Notebook: changes to a nanobody binder for a Dabb family protein

The target was a Dabb family protein from Aliagarivorans, possibly a single domain of the full sequence: MTPQAPPRIRHVLFIRFKPEVEFDQIVAVMLEFLELRRRIAGIEAVEWGSNNSPEGLDKGYTHVVEVTFIDEQARDAYLPHPEHECFKTLFVPLLDDIIVMDFNLPS
The starting binder was a nanobody (VHH), numbered sequentially along its chain: QVQLQESGGGLVQPGGSLRLSCAASGSISSAIFLGWYRQAPGKQRELVAAILILVQPEYADSVKGRFTISRDNAKNTVYLQMNSLKPEDTAVYYCTARRSSSSDNYWGQGTQVTVSS

A model of the two together, with the target as the first chain:
């Protein structure tokens, strides 16, 4: 039996920034978020956008980030990684609230 | 070093359109950040439109739906299409680029946009 490749992991952040956080601060921190792809192994993609949902169901969350890891091991290594910890010192102070969800992507 | 030069500013009536261009002396195809800032008299410089690598363009709320940032990598040029211009859009507009996380931003000299009757 040929081993199945481990599933990729999607790590999704729904973000509400503090009201005093300006547009250029958001862009600056998101640029640093994207740069984690270069600094930490096992990140396949980092994608983000401003919420544009028209349904009125967003509960005040304004931005979404999706991180795709090559597998669960990569996600687990990312969470305590020194570069991720360094990034959090820039990111976390800007947050009013955040929701994080992870799931396996289909093979 | 990358040098940036803006053009296309001018005087325009409210409701009018302008297209700003930003010519780069070097390749912008791998830039991690391309942006347009503006500075009105007596105000701080503010970011109005940005392209980050691998992301859809983002806009300040004050210009969403009216301004469009784009790039032409073959011409090493960044554009800002400005539609439905308002007097509040009057400012000097600056193009900026950042090639890597380890570099500072490059800035153009600015181009004046004046929206007046």
């Amino acid at each position: 039996m040929t081993p199945q490749a481990p599933p990729r992991i999607r790590h999704v952040l729904f973000i509400r920034f503090k009201p005093e956080v300006e547009f250029d601060q958001i862009v600056a921190v998101m640029l640093e978020f994207l740069e984690l792809r270069r600094r930490i192994a096992g990140i396949e993609a980092v994608e983000w956008g401003s919420n544009n949902s028209p349904e009125g169901l967003d509960k005040g969350y304004t931005h979404v980030v999706e991180v795709t890891f090559i597998d669960e091991q990569a996600r687990d290594a990312y969470l305590p990684h020194p570069e991720h910890e360094c990034f959090k010192t820039l990111f976390v102070p800007l947050l009013d609230d955040i929701i994080v969800m992870d799931f396996n992507l289909p093979s | 070093q990358v040098q940036l030069q803006e053009s296309g500013g001018g005087l325009v009536q409210p409701g009018g359109s302008l297209r700003l261009s930003c010519a780069a002396s070097g390749s912008i195809s791998s830039a991690i950040f391309l942006g347009w800032y503006r500075q009105a008299p007596g105000k701080q410089r503010e970011l109005v439109a940005a392209i980050l690598i691998l992301v859809q363009p983002e806009y300040a709320d004050s210009v969403k739906g009216r301004f469009t940032i784009s790039r032409d990598n073959a011409k090493n040029t960044v554009y800002l299409q400005m539609n439905s211009l308002k007097p509040e859009d009057t400012a000097v507009y600056y193009c900026t680029a950042r090639r890597s996380s380890s570099s500072d931003n490059y800035w153009g000299q600015g181009t004046q946009v004046t929206v007046s009757s």
The structures here were computed, not measured, and so was every effect on binding, each judged from how a structure prediction model scored the interface.

1. The first candidate carried three changes to the starting design: L52F, E58W and R98I. L52, in CDR2, packed on target V27, M30, L31, L34 and W48. E58, also in CDR2, packed on F23 and W48 and hydrogen-bonded to S50, both to its side chain and to its backbone. R98, in CDR3, made slight contact with L31 and E32. Once the L52F, E58W, R98I variant was considered, binding to the target was expected to decrease sharply relative to the running best. The model gave no dependable placement, so the new contacts could not be read. One likely factor was that tryptophan has no carboxylate to replace E58's bonds to S50, though the three changes could not be separated. The starting design remained the running best.

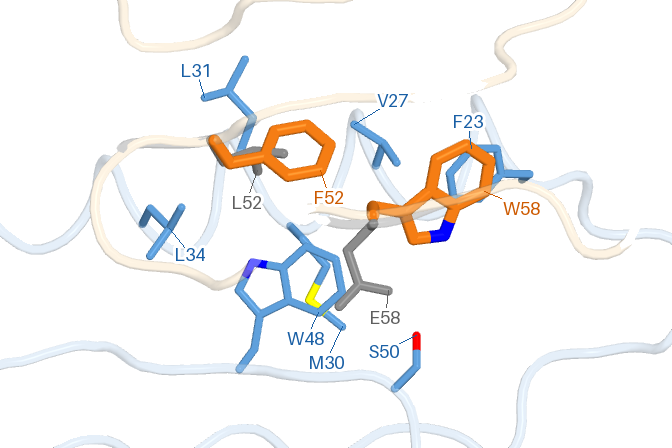
Close-up of L52F and E58W laid onto the earlier design's pose, with the old side chains gray, the new ones orange and target residues including V27, L31, W48 and S50 blue. Dashes in these pictures mark polar contacts in a single prediction; some don't hold up in repeat predictions, and the text doesn't count them.

2. The next candidate combined E58L in CDR2 with S101W in CDR3. E58 had the contacts with F23, W48 and S50 described above; S101 packed on target E35 and hydrogen-bonded to E35 and R38. What E58L and S101W did to binding was, by prediction, to weaken it. The interface was not placed reliably. Both changes swapped a polar, hydrogen-bonding side chain for a mostly hydrophobic one, which probably cost polar contacts, but the share of each was unknown. The starting design was kept.

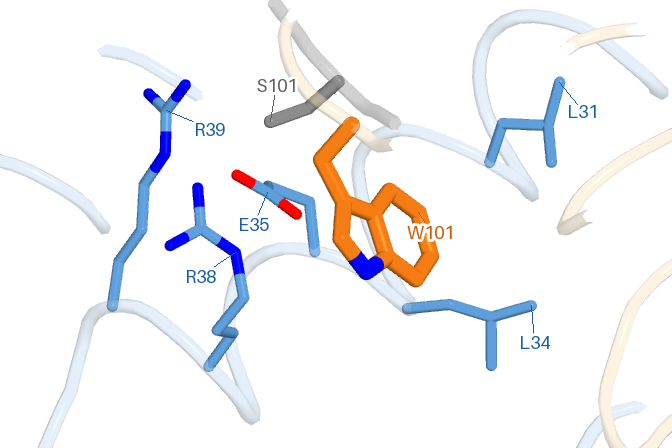
Close-up of S101W, with target residues L31, L34, E35, R38 and R39 drawn.

3. This candidate paired I32Y in CDR1 with L52Q in CDR2. I32 packed on target L31, and L52 lay against V27, M30, L31, L34 and W48. The I32Y, L52Q variant's predicted binding to the target underperformed the running best by a wide margin. No trustworthy pose came back. Glutamine is polar, and it probably suited the largely greasy surroundings of position 52 poorly; the part played by I32Y stayed open. Neither change was carried forward.

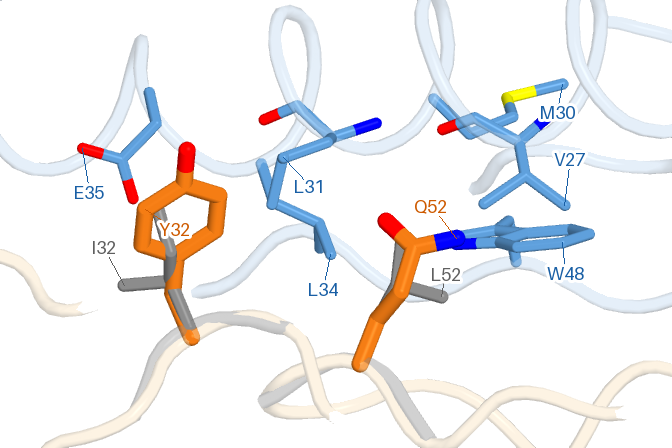
Close-up of L52Q and I32Y laid onto the earlier design's pose, with target residues including V27, L31, L34 and W48 drawn.

4. Two CDR2 changes came next, L54F and Y59D. Both old residues sat at the margin of the interface: L54 made slight contact with target R37, and Y59 with F23. Upon L54F and Y59D, the complex with the target was predicted to form less readily. The new arrangement could not be read with any assurance. An acid in place of an aromatic ring near F23 may have been unwelcome, but the modest old contacts did not explain the drop well. The starting design stayed in place.

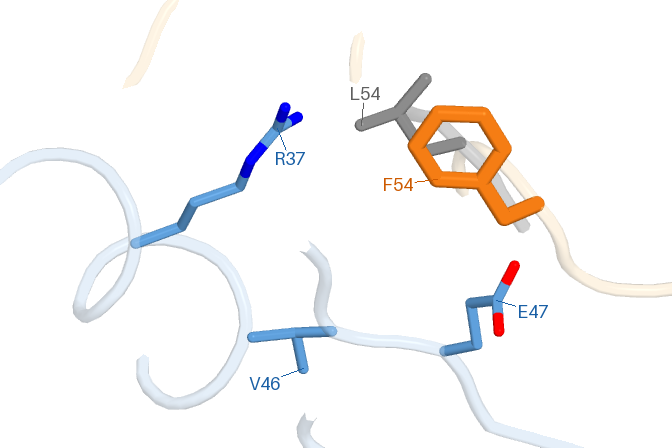
Close-up of L54F, with target residues R37, V46 and E47 drawn.

5. This candidate joined I32L in CDR1 to S101G in CDR3. I32 packed on target L31, while S101 packed on E35 and hydrogen-bonded to E35 and R38. If I32L and S101G were made, binding of this binder to the target would probably be improved. In the model, L32 reached L34 and E35 as well as L31. G101 kept a hydrogen bond to E35 through its own backbone, and the neighboring S100 gained one to E35. The broader hydrophobic contact of L32 was a plausible contributor, though the two changes were not tested apart. Both entered the running best.

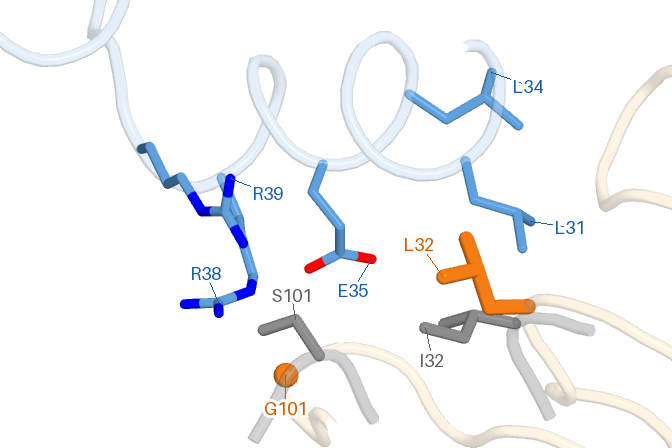
Close-up of I32L and S101G, with target residues L31, L34, E35, R38 and R39 drawn.

6. Three changes were then made to that design: L54I and E58D in CDR2, and S100A in CDR3. L54 made slight contact with target R37, E58 packed on F23 and W48 and bonded to S50, and S100 hydrogen-bonded to E35. The L54I, E58D, S100A variant of the binder was predicted to lose much of its affinity. Its pose was too uncertain to interpret. Aspartate keeps the negative charge of E58 but is shorter, and alanine cannot make the side-chain hydrogen bond of S100; either loss could have mattered. The running best was unchanged.

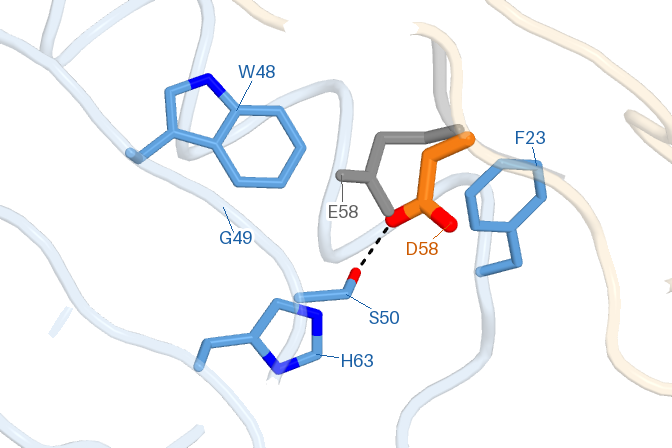
Close-up of E58D, with target residues F23, W48, G49, S50 and H63 drawn.

7. A single change followed, Q56H in CDR2. Q56 had no steady contact with the target. Once the Q56H variant was considered, binding to the target was expected to stay level with the running best. H56 made no steady contact either, which fitted a swap at a position then outside the interface. With nothing gained, Q56 was retained.

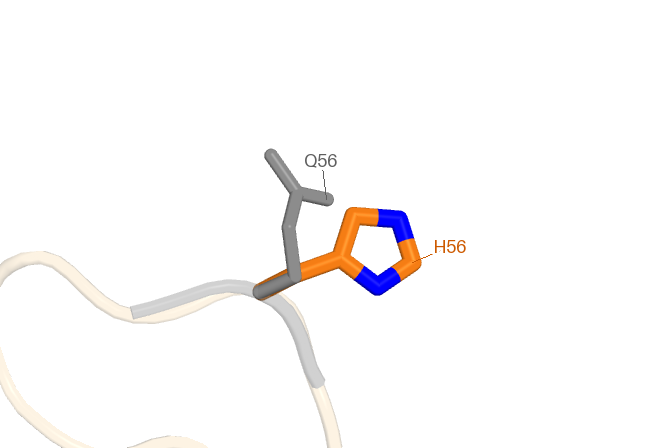
Close-up of Q56H, where no target residue is close enough to be drawn.

8. Y59V in CDR2 was tried together with G101D in CDR3. Y59 made slight contact with target F23, and G101 offered its backbone hydrogen bond to E35. What Y59V and G101D did to binding was, by prediction, to weaken it. V59 still made only slight contact with F23, and D101 grazed R38. R98 gained a salt bridge with E35, but the hydrogen bonds to E35 from S100 and from the backbone at 101 were gone. The new salt bridge apparently did not make up for them. The running best kept Y59 and G101.

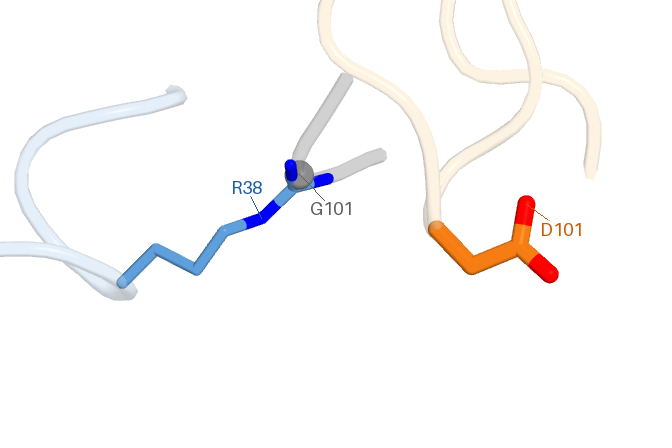
Close-up of G101D, with the old binder laid onto the new pose and target residue R38 drawn.

9. This candidate had a change in each binding loop: L32Y, L52Y and G101A. L32 packed on target L31, L34 and E35; L52 lay against M30, L31, L34 and W48; G101 made its backbone hydrogen bond to E35. The L32Y, L52Y, G101A variant's predicted binding to the target fell far short of the running best. No usable pose emerged. Tyrosine is bulkier and more polar than leucine, so two of them may have fitted the hydrophobic patch poorly, although G101A could also have contributed. All three were dropped.

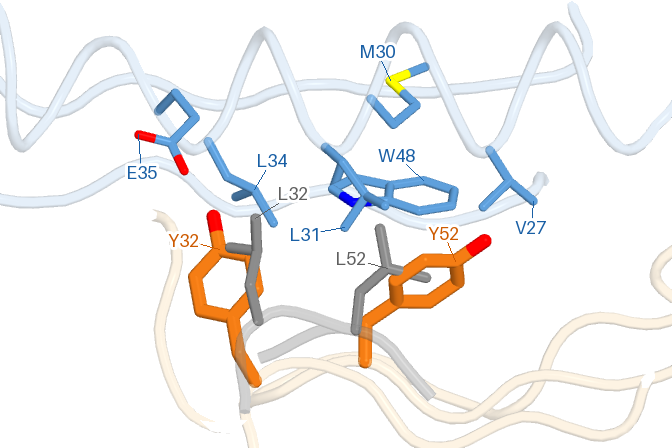
Close-up of L52Y and L32Y, with target residues including M30, L31, L34, E35 and W48 drawn.

10. Position 32 was then changed alone, by L32F. L32 packed on target L31, L34 and E35. Upon L32F, the complex with the target was predicted to form less readily. F32 touched the same three residues, but L52 lost its packing on M30. The larger, flat ring may have shifted the neighboring packing slightly. L32 stayed in the running best.

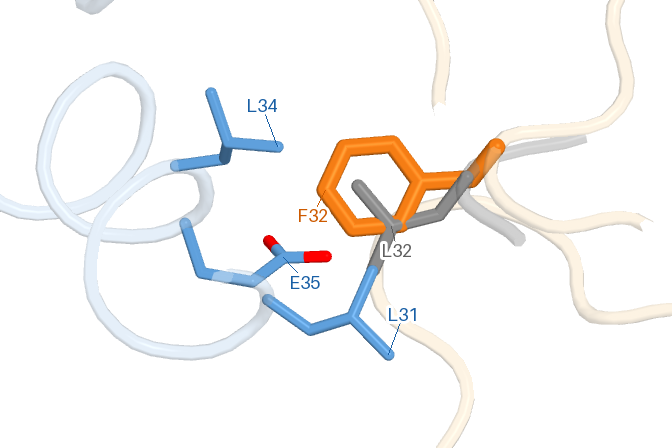
Close-up of L32F, with target residues L31, L34 and E35 drawn.

11. The next candidate carried L32M in CDR1 with L52P and Y59N in CDR2. L32 packed on target L31, L34 and E35, L52 on M30, L31, L34 and W48, and Y59 made slight contact with F23. If L32M, L52P and Y59N were made, binding of this binder to the target would probably be severely compromised. The model did not settle on a clear interface. Proline is rigid and has a smaller side chain than leucine, so L52P was a plausible source of trouble, but not a proven one. None of the changes was kept.

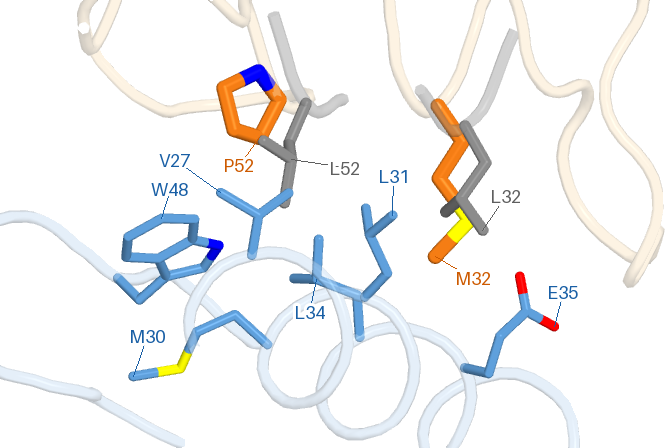
Close-up of L32M and L52P, with target residues including L31, L34, E35 and W48 drawn.

12. F33I in CDR1 was combined with S100E and G101W in CDR3. F33 packed on target V27 and L31, while S100 and the backbone of G101 each hydrogen-bonded to E35. The F33I, S100E, G101W variant of the binder was predicted to lose affinity heavily. Its contacts could not be assigned. S100E put an acid where the old residue had met the acidic E35, so charge repulsion was one likely cost among three untested ones. The running best stood.

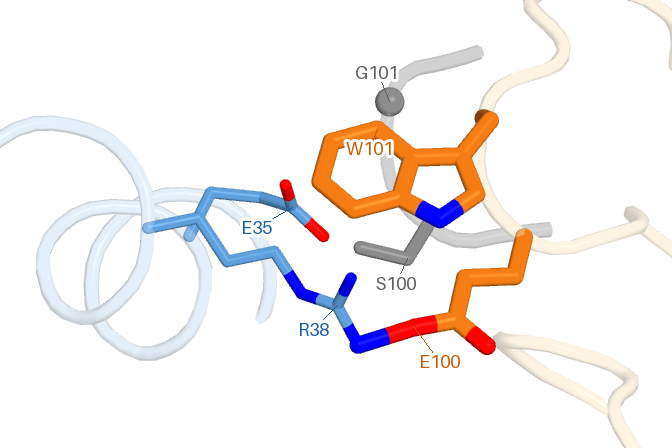
Close-up of G101W and S100E, with target residues E35 and R38 drawn.

13. F33W was tested by itself. F33, in CDR1, packed on target V27 and L31. Once the F33W variant was considered, binding to the target was expected to decrease greatly relative to the running best. The binder was no longer placed reliably. Since both side chains are aromatic and hydrophobic, the larger size of tryptophan was the likelier problem. F33 was retained.

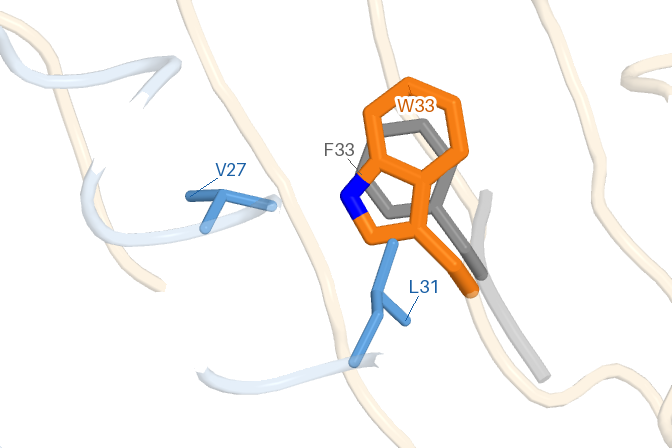
Close-up of F33W, with target residues V27 and L31 drawn.

14. L32Y in CDR1 returned, now alongside R98K in CDR3. L32 packed on target L31, L34 and E35, and R98 made slight contact with L31 and E32. What L32Y and R98K did to binding was, by prediction, to weaken it badly. There was no reliable pose to examine. Lysine preserved the positive charge at 98, so the added bulk and polarity at 32 may have weighed more, but the pair was not separated. Both old residues remained.

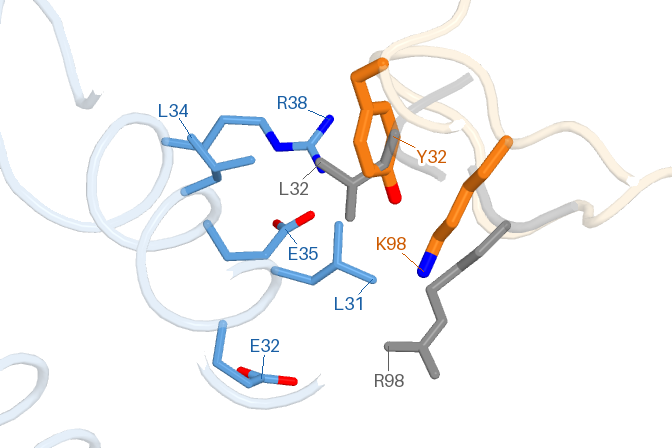
Close-up of L32Y and R98K, with target residues L31, E32, L34, E35 and R38 drawn.

15. Here I53E was joined with Q56H, both in CDR2. I53 made slight contact with target L34 and R37, and Q56 had no steady contact. The I53E, Q56H variant's predicted binding to the target outperformed the running best. E53 packed on L34 and formed a salt bridge with R37, while H56 brushed W48 and G49; L52 lost its packing on M30 and L34. The pairing of opposite charges at E53 and R37 was the likely gain, especially as Q56H alone had been neutral in this same background. Both changes were carried forward.

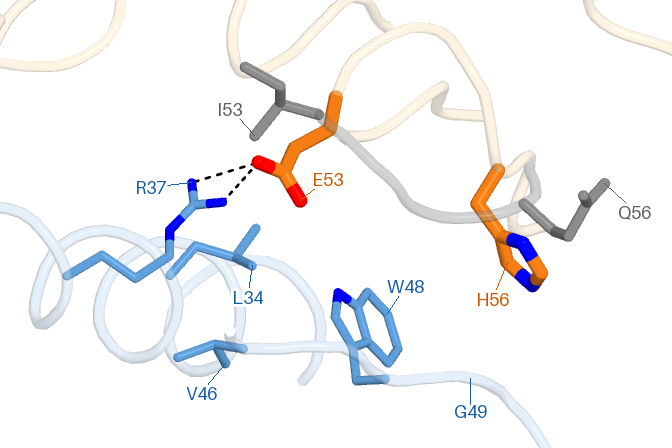
Close-up of I53E and Q56H, with target residues L34, R37, V46, W48 and G49 drawn.

16. L32E was a lone change in CDR1. L32 packed on target L31, L34 and E35. Upon L32E, the complex with the target was predicted to form far less readily. E32 made a salt bridge with R38 but also sat near E35, a like charge, and the hydrogen bonds to E35 from S100 and the backbone of G101 disappeared. Repulsion from E35 and the lost hydrophobic packing probably outweighed the salt bridge. L32 stayed.

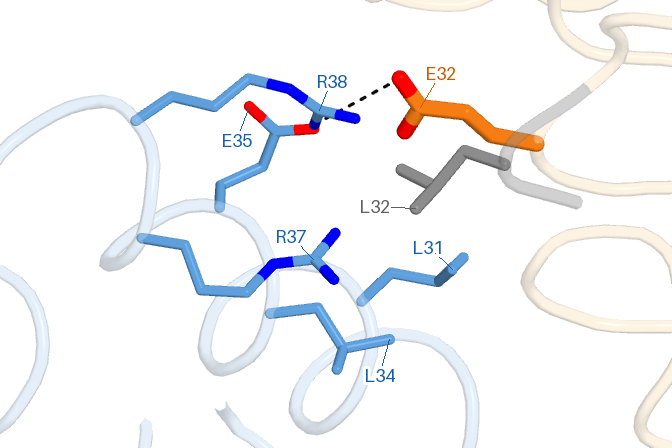
Close-up of L32E, with target residues L31, L34, E35, R37 and R38 drawn.

17. This candidate brought P57T in CDR2 together with S100Y and S102A in CDR3. S100 hydrogen-bonded to target E35; P57 and S102 had no steady contact. If P57T, S100Y and S102A were made, binding of this binder to the target would probably be improved. Y100 gave up the bond to E35 and packed on R38, A102 made slight contact with E35, T57 remained without steady contact, and L52 packed on L34 again. The larger aromatic surface of Y100 against R38 may have helped, but the three changes were never separated. All joined the running best.

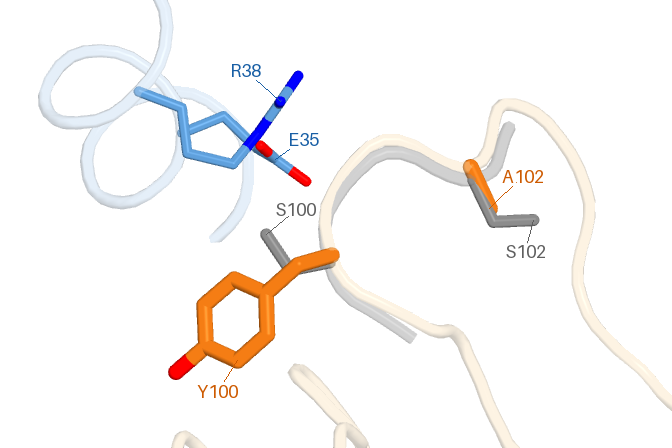
Close-up of S100Y and S102A, with target residues E35 and R38 drawn.

18. Two CDR2 changes followed, E53W and E58M. E53 packed on target L34, and E58 packed on F23 and W48 and hydrogen-bonded to S50. The E53W, E58M variant of the binder was predicted to lose a great deal of affinity. Its interface could not be resolved. Both changes removed a negative charge, and methionine could not be expected to replace E58's hydrogen bond to S50; how the loss divided was unclear. Both glutamates were kept.

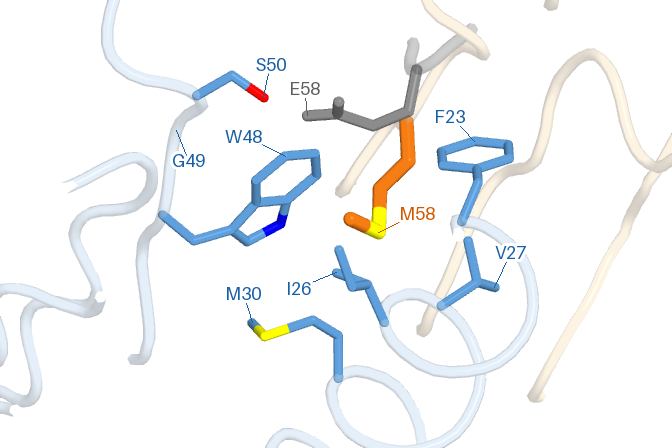
Close-up of E58M, with target residues including F23, V27, W48 and S50 drawn.

19. L52I was made alone in CDR2. L52 packed on target V27, L31, L34 and W48. Once the L52I variant was considered, binding to the target was expected to increase relative to the running best. I52 packed on L31 and W48 only, while Y37, in the framework, gained packing on D24. Isoleucine kept the position hydrophobic, but the contacts alone did not account for the gain. L52I was carried forward.

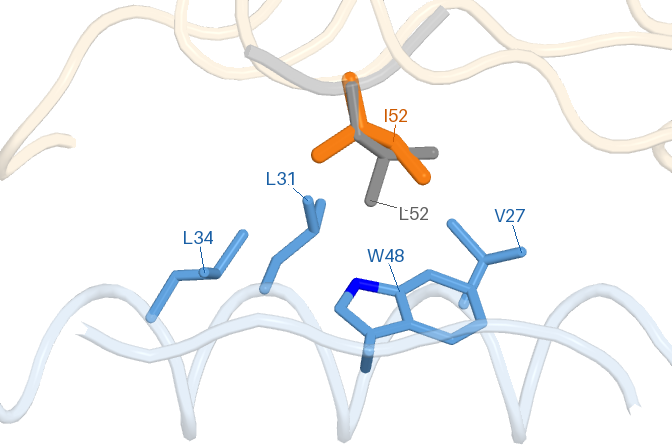
Close-up of L52I, with target residues V27, L31, L34 and W48 drawn.

No further candidates followed, so the design carrying L52I was the overall best, with predicted binding far stronger than that of the starting design. Its sequence was: QVQLQESGGGLVQPGGSLRLSCAASGSISSALFLGWYRQAPGKQRELVAAIIELVHTEYADSVKGRFTISRDNAKNTVYLQMNSLKPEDTAVYYCTARRYGASDNYWGQGTQVTVSS

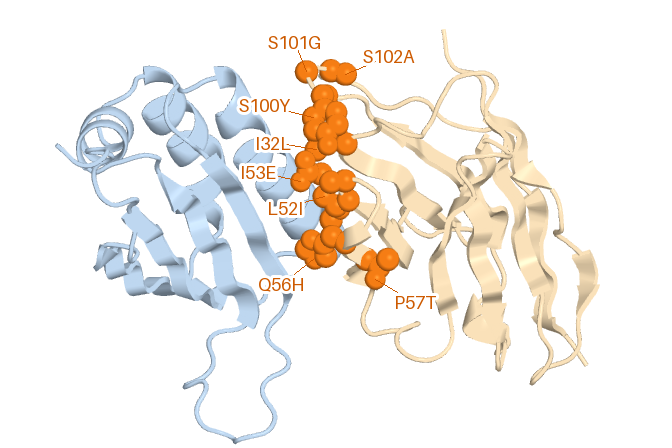
The whole final complex, with the target pale blue, the binder pale orange and the side chains that differ from the start shown as orange spheres.

What this target wants from a binder, as far as the predictions show, is a hydrophobic center with well-placed charges around it. The center faces the target's helix at V27, L31 and L34 and its strand at W48. Position 32 favored leucine: phenylalanine and glutamate were each worse alone, and tyrosine and methionine appeared only in weaker combinations. Position 33 favored phenylalanine, with tryptophan clearly worse alone. Position 52 favored a compact aliphatic side chain, isoleucine over leucine; the aromatic, polar and proline versions all came in losing combinations. L47 and A60, never varied, packed on F23 in the final model, with L47 also reaching D24 and V27.

Around that center, E58 packed on F23 and W48 and bonded to S50. Every replacement tried there, even the shorter aspartate, belonged to a weaker candidate, so keeping glutamate is the safer choice. At position 53, glutamate was favored for its salt bridge with R37. R98 is best left as arginine, since it paired with E32 in the final model, though its replacements were never tested alone.

Near E35, the predictions favor glycine at 101, with its backbone hydrogen bond, and tyrosine at 100, although both arrived with other changes. What to avoid is an acid facing E35, extra bulk at 32 or 33, and the loss of the glutamate at 58.